A nanobody against the helical face of a peptidase

The target is a small protein annotated as a peptidase, and the sequence used here may be one domain of it. The site is a largely helical surface where alanines and larger nonpolar side chains lie among charged residues. All structures and binding outcomes below are computed predictions, not measurements.

Target sequence: MIKSFGHRALKRLYEQDDGSRLPQDMVPRIAAILAALDSAGSPQDLDRPSLRLHPLKGKRQGKWAVTVRANWRITFSMSDGNAFDVDFEDYH

Starting nanobody: EVQLLESGGGLVQAGDSLRLSCAASGRTILLQVMGWFRQAPGKEREFVAAINWLEDSTYYADSVKGRFTISRDNAKNTVYLQMNSLKPEDTAIYYCAAGRLSRRDGYYRAEEYDYWGQGTQVTVSS

Folding the sequences together gives this model.
């Protein structure tokens, strides 16, 4: 289950099937990542080559990132089979 | 709630080609995989092919590799099964399936699929 979001457009896509507030060319990929997070028991369930799953360090230790495309990432934390603070970011 | 609608089945001769379609409708946002299973008379249902939307990966049973191709249309939530070089052994009811994978490698297991179509008959005569 996804329990919280850091990004309102992600929440809207997840709860309402409405991707109109996201870059349209990325919506199918973002949706697939949200679906994987919803069903995941642990971060390792997203350990797929195309996602480039990796832990974050420093102030963001305890969070994970997966790649949507190019510099765009979805970040999250997980506890007890639930995803928290799911966010959508551009890394430059 | 997801609904799956298969089409494209029929009667063909050995060596012919056939293309099956499966359209998904409803709350499809949480789907991660769609695939095809088949069941011949007197046999258990068996995995044919699957496509994973997250990995852009396709998977095939050994008995159909090189002859069948699974693909999808991102715009329509539709999956296709192109079946070439058909054999009498391919005669079966073909079922579309869709689901949320709880396991990374669960694509060949019918119990990992939450939604099923009604099936479409494919008959290959010699």

Numbering runs sequentially along each chain and follows no antibody scheme. The nanobody's CDR1 loop meets the target from Leu13 to Ser39, while CDR2 lies near target Ala32, Ile33 and Arg48. In CDR3, binder Arg100 forms a salt bridge with target Asp38. Each step makes replacements in the template, the best design so far, and is compared with it.

The first step combines L54I and R104S, and the variant ranks worse. In the template, binder Leu54 in CDR2 rests against target Ala32, Ile33, Arg48 and Leu51, while Arg104 in CDR3 has no lasting contact. Isoleucine branches closer to the backbone and may fit this patch less well, but the variant has no reliable pose to confirm that.

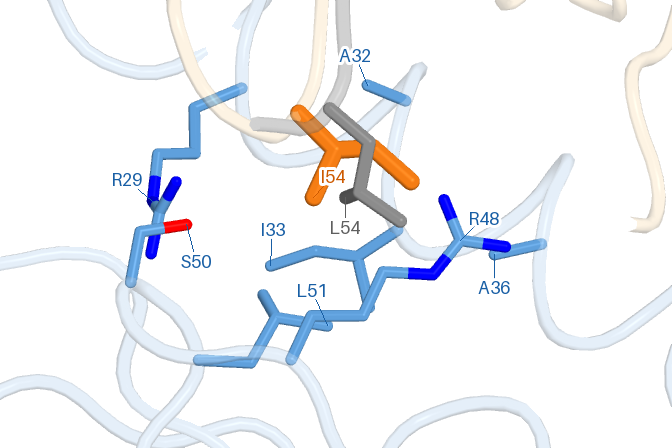
L54I is shown near target Ala32, Ile33, Arg48 and Leu51, with the old side chain gray, the new one orange and target residues blue. Each close-up shows one of several predicted models, with close polar atoms joined by dashes; some don't hold up in repeat predictions, and the text doesn't count them.

The CDR1 pair I29A and L30F is predicted to weaken binding. Binder Ile29 lies against target Leu13, Asp17 and Ala31, and Leu30 against target Tyr14, Ala35 and Asp38. The model cannot place the variant with confidence. Shrinking one side chain while enlarging its neighbour plausibly spoils their joint fit.

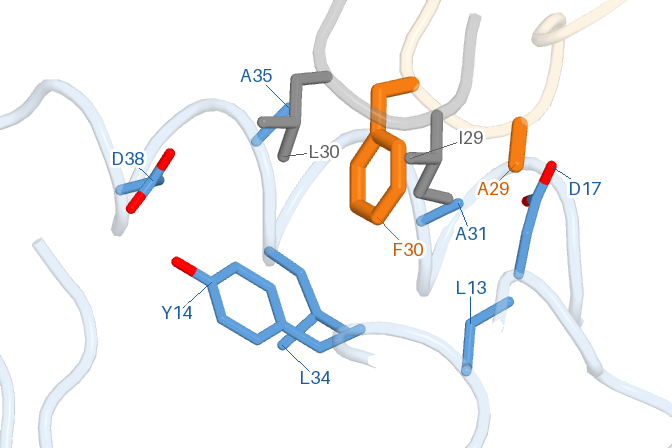
I29A and L30F are shown with target Leu13, Tyr14, Asp17, Ala31, Ala35 and Asp38.

With I29T and L30M at the same positions, the modelled interaction again gets weaker, and no dependable pose emerges. Threonine brings a hydroxyl toward target Leu13, and methionine puts a more flexible chain beside target Tyr14. Either could loosen the nonpolar contact.

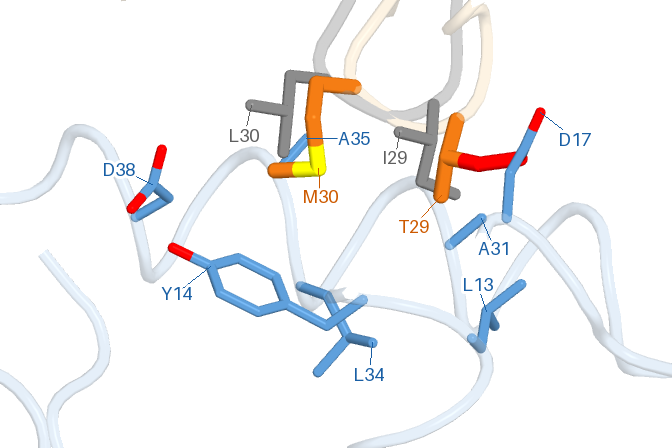
I29T and L30M are shown with target Leu13, Tyr14, Asp17, Ala31, Ala35 and Asp38.

The next step pairs Q32N with S102L, and the modelled interaction gets stronger. Binder Gln32 in CDR1 touches target Ala35 and hydrogen bonds to Ser39, whereas the shorter Asn32 lies against target Ala32 and bonds to its backbone. In CDR3, Ser102 has no steady partner, but Leu102 forms a backbone hydrogen bond to target Arg48. Binder Leu101 also gains contact with target Ala40. Either loop could account for the gain, and both replacements enter the template.

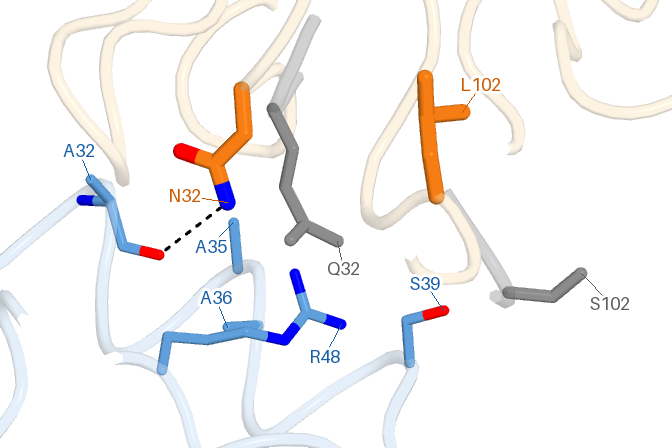
Q32N and S102L are shown with target Ala32, Ala35, Ser39 and Arg48.

Combining I29V with L102E makes binding far less likely, by the model. Valine trims the side chain facing target Leu13 and Ala31, and glutamate adds a charge where binder Leu102 bonds through its backbone to target Arg48. With no convincing pose, the two effects cannot be separated.

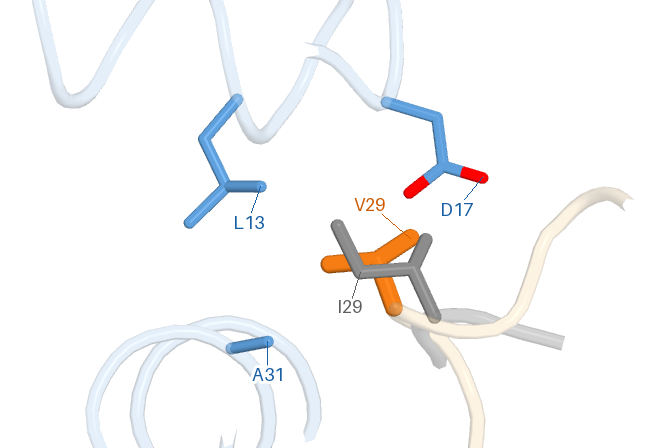
I29V is shown with target Leu13, Asp17 and Ala31.

A variant carrying E55R and L101H ranks far worse. Binder Glu55 in CDR2 forms a salt bridge with target Arg48, so arginine there would exchange attraction for repulsion. Histidine also puts a polar ring where binder Leu101 meets target Ala36, Ser39 and Ala40. The charge reversal is a likely cause, though the variant's placement is too uncertain to check.

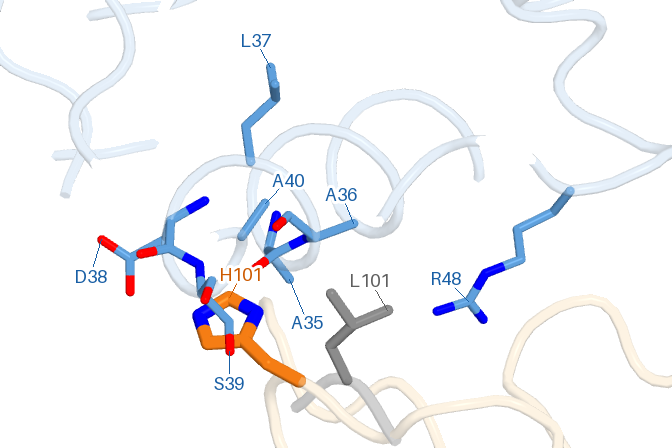
L101H is shown near target Ala36, Ser39 and Ala40, with the variant laid onto the template's pose.

In CDR3, R100T and L101E together are predicted to strengthen binding. Binder Arg100's salt bridge to target Asp38 disappears, as does Leu101's contact with target Ala36 and Ala40, and both new residues only graze target Ser39. Meanwhile binder Asn32 moves its contact and hydrogen bond from target Ala32 to Ala35. Binder Leu102 gives up its bond to target Arg48 and settles against Ala36. The benefit may come from this rearrangement, since the new side chains contribute so little directly. The variant becomes the template.

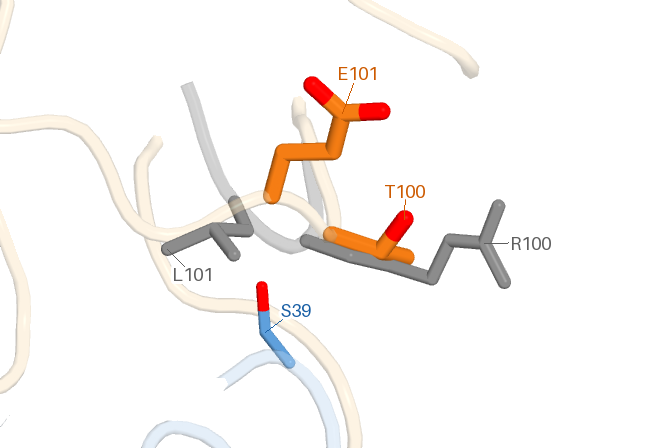
R100T and L101E are shown near target Ser39, with the old binder laid onto the new pose.

With I29V and W53F, the modelled interaction gets much stronger. Binder Val29 keeps Ile29's contact with target Leu13 and touches Asp17 in place of Ala31, while neighbouring Thr28 gains a backbone hydrogen bond to target Asp17. In CDR2, Phe53 only brushes target Ala32, as Trp53 does, and in CDR3, Leu102 loses contact with target Arg48. The smaller valine may let CDR1 sit closer, but the phenylalanine could matter too. Both are carried forward. Valine's presence here suggests that Glu102 caused the earlier loss, although that template was different.

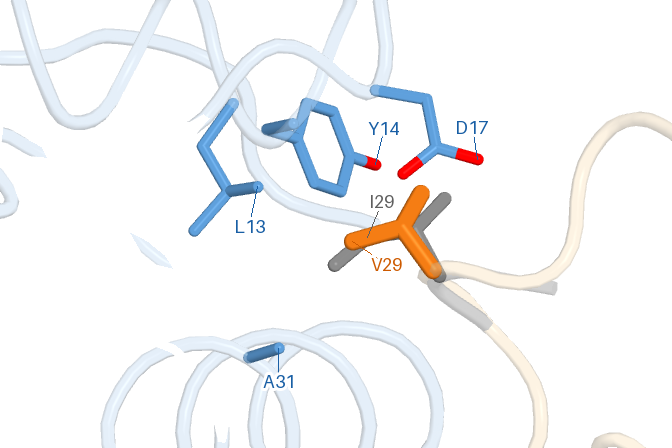
I29V is shown with target Leu13, Tyr14, Asp17 and Ala31.

The pair V33A and T100R is predicted to weaken binding greatly. Binder position 33 in CDR1 has no steady target contact with either side chain. Arg100 restores the salt bridge to target Asp38, and binder Glu101 leans on Ser39, but binder Leu102 loses its hold on target Ala36, Ser39 and Asp45. The bridge may be a poor trade for that hold, or Ala33 may support the loops less well.

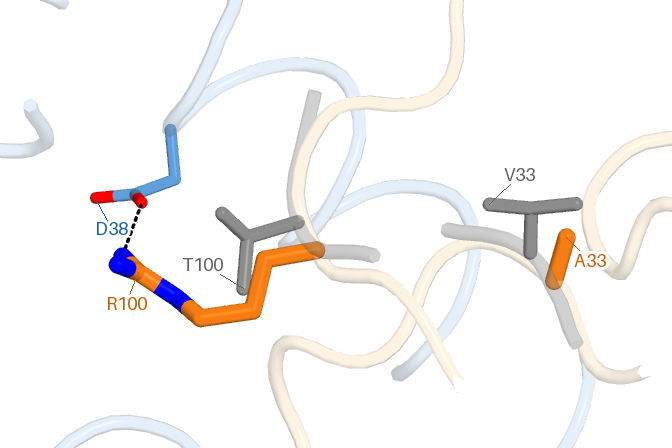
T100R and V33A are shown with target Asp38.

When L30M is joined with L54F, the design ranks far worse and has no trustworthy pose. Binder Leu30 lies against target Tyr14 and Asp38, and Leu54 sits among target Ala32, Ile33, Ala36, Arg48 and Leu51. A phenyl ring may be too large for that space, and methionine at position 30 has now appeared in two losing pairs.

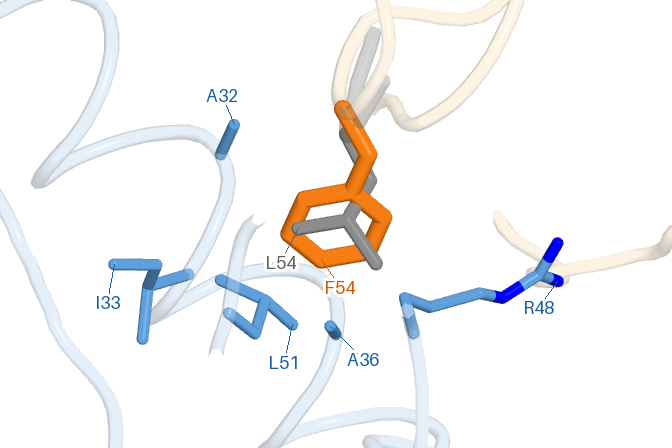
L54F is shown with target Ala32, Ile33, Ala36, Arg48 and Leu51.

The step that makes T28M and L54I leaves the nanobody much less likely to bind, by the model. Binder Met28 keeps the backbone hydrogen bond to target Asp17 but lacks the hydroxyl for Thr28's side-chain bond. Ile54 still touches target Ala32, Ile33 and Leu51 and adds a backbone bond to Arg29, yet no longer reaches Ala36 or Arg48. Binder Leu102 also shifts from target Ser39 and Asp45 toward Arg48. Leucine's shape seems to matter at position 54, though the loss at Asp17 could count as much.

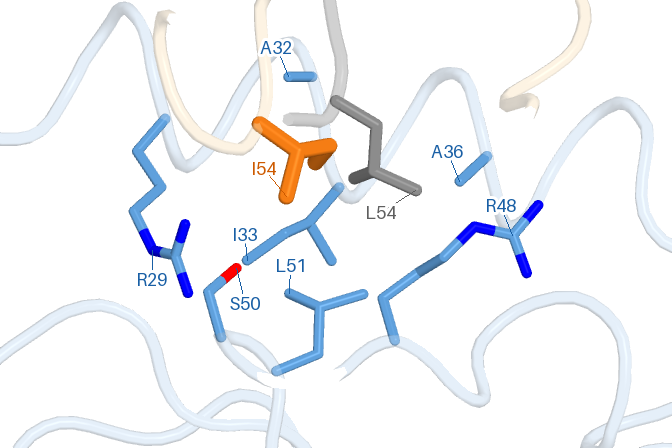
L54I is shown with target Arg29, Ala32, Ile33, Ala36, Arg48 and Leu51.

Under L54F and L102D, the modelled interaction becomes far weaker. Both of these binder leucines touch target Ala36, and Leu102 also lies against target Asp45 and bonds through its backbone to Ser39. No reliable pose is found, but the ring may crowd CDR2, and aspartate would bring like charge near Asp45.

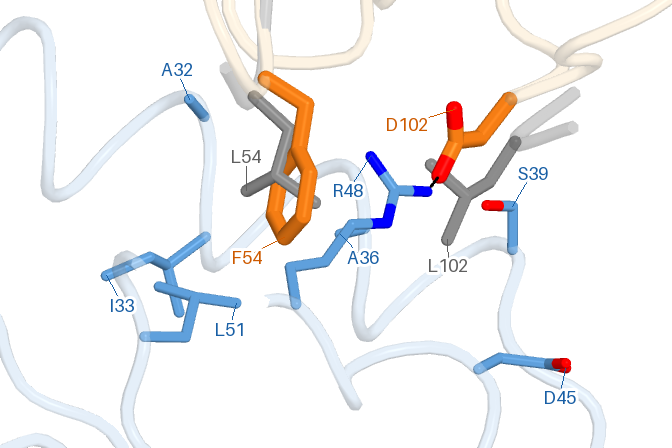
L54F and L102D are shown with target Ala32, Ile33, Ala36, Ser39, Asp45, Arg48 and Leu51.

Introducing V29Y and R103W gives a design that ranks far worse. Binder Val29 fits against target Leu13 and Asp17, whereas Arg103 in CDR3 only skims target Arg48. The variant cannot be placed confidently, so crowding by tyrosine is a plausible explanation that leaves the tryptophan's part unknown.

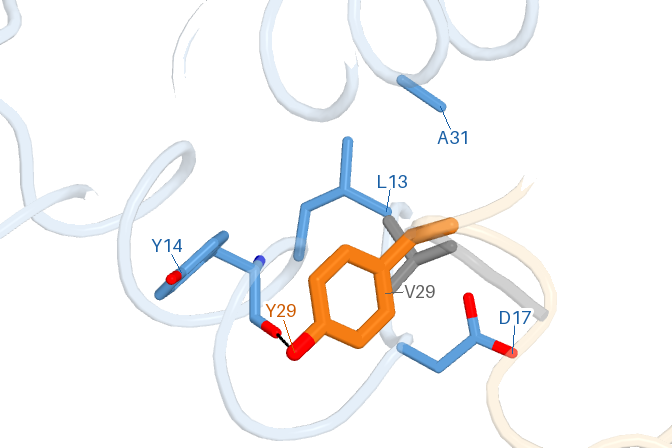
V29Y is shown with target Leu13, Tyr14, Asp17 and Ala31.

N32Q and E101L restore two starting residues, and predicted binding weakens sharply. Binder Gln32 keeps Asn32's interactions with target Ala35 and adds a hydrogen bond to Ser39, while Leu101, like Glu101, hardly reaches Ser39. The losses lie elsewhere, as binder Leu54 and Leu102 both leave target Ala36, and Leu54 also leaves Arg48. The longer glutamine may hold these leucines off the helix, so that the extra bond costs more than it returns.

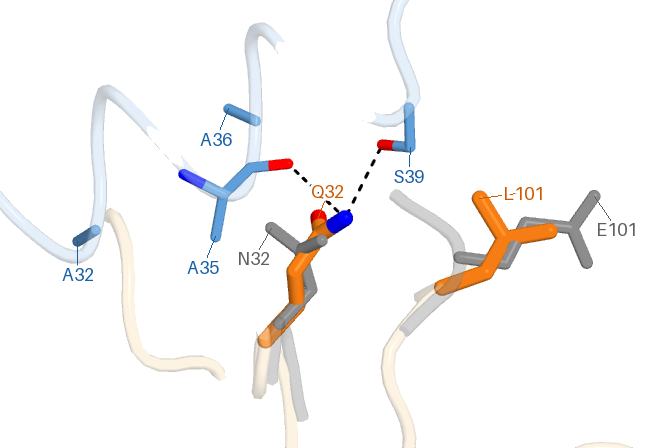
N32Q and E101L are shown with target Ala32, Ala35, Ala36 and Ser39.

With T28Y and V29N in CDR1, the nanobody is less likely to bind, by the model. Binder Tyr28 loses Thr28's hydrogen bonding to target Asp17 and scarcely contacts it. Asn29 bonds to Asp17 instead, but gives up Val29's contact with target Leu13. Binder Thr100 gains a backbone bond to target Ser39, which apparently does not make up for the changes in CDR1.

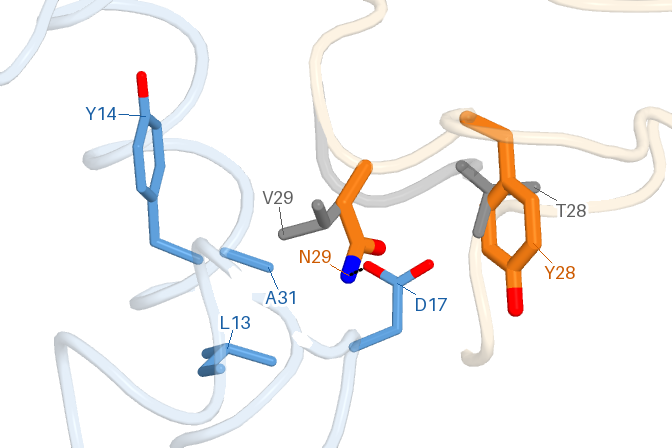
T28Y and V29N are shown with target Leu13, Tyr14, Asp17 and Ala31.

The CDR3 replacements L102D and R103K make the modelled interaction much weaker. Binder Asp102 forms a salt bridge with target Arg48 in place of Leu102's contacts with Ala36, Ser39 and Asp45, and Lys103 loses Arg103's faint touch on Arg48. Binder Leu54 gains a backbone bond to target Arg29, but Glu55 loses its own bridge to Arg48, and binder Arg104 its bond to the backbone of target Gln44. The new bridge seems merely to displace an existing one, at the cost of the leucine's fit.

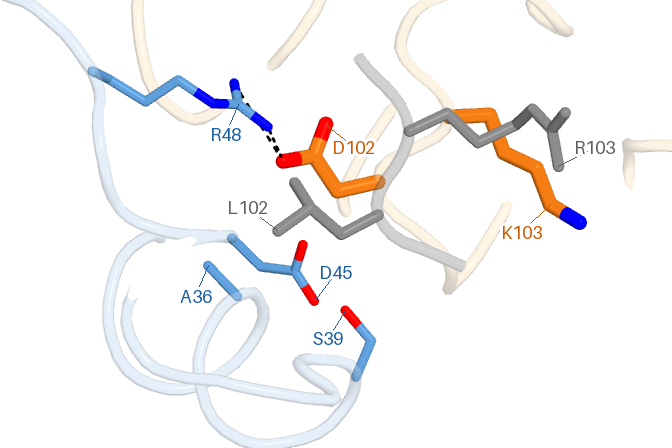
L102D and R103K are shown with target Ala36, Ser39, Asp45 and Arg48.

A step combining L30V and N32Y ranks far worse and yields no credible pose. Valine may be too short to match binder Leu30's reach to target Tyr14 and Asp38. Tyrosine is probably too bulky where binder Asn32 sits close against target Ala35 and bonds to its backbone.

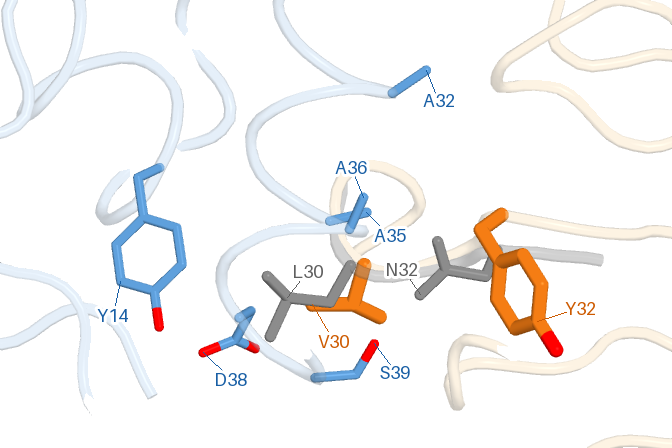
L30V and N32Y are shown with target Tyr14, Ala32, Ala35 and Asp38.

The best design overall is the template formed at the eighth step, carrying I29V, Q32N, W53F, R100T, L101E and S102L. It ranks far better than the starting nanobody, and its interface is predicted with confidence.

Final nanobody: EVQLLESGGGLVQAGDSLRLSCAASGRTVLLNVMGWFRQAPGKEREFVAAINFLEDSTYYADSVKGRFTISRDNAKNTVYLQMNSLKPEDTAIYYCAAGTELRRDGYYRAEEYDYWGQGTQVTVSS

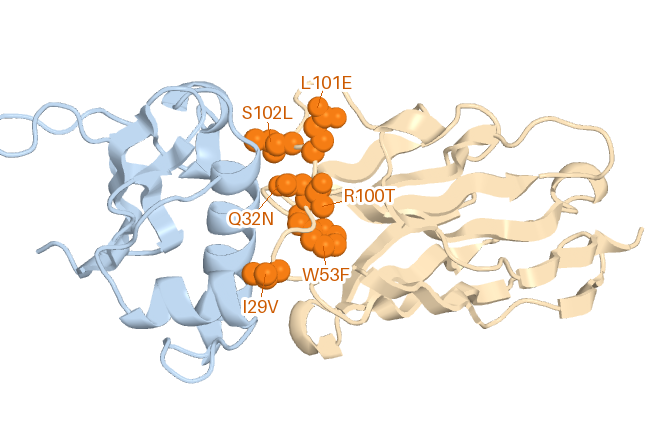
The final complex is shown with the target pale blue, the binder pale orange and the side chains that differ from the start as orange spheres.

The predictions favor a binder that lays moderate-sized nonpolar side chains closely against this target's helices, though no replacement is tested alone. Binder Val29 covers target Leu13, Leu30 meets Tyr14, Leu54 fills the patch around Ala32, Ile33 and Leu51, and Leu102 joins it on Ala36. Short polar residues suit the neighbouring positions, with binder Thr28 bonding to target Asp17 and Asn32 to the backbone of Ala35. Binder Glu55 supplies the negative charge for target Arg48, while Arg27 and Arg104 bond to the target backbone at either end of the site.

The predictions disfavor pairs that put aromatic rings at binder positions 28, 29, 30, 32 or 54, isoleucine at 54, a positive charge at 55 or an acid at 102. They also favor threonine and glutamate at positions 100 and 101 over the starting arginine and leucine. On this surface, an added salt bridge or hydrogen bond appears not to be worth having if the binder's leucines lose their contact with target Ala36.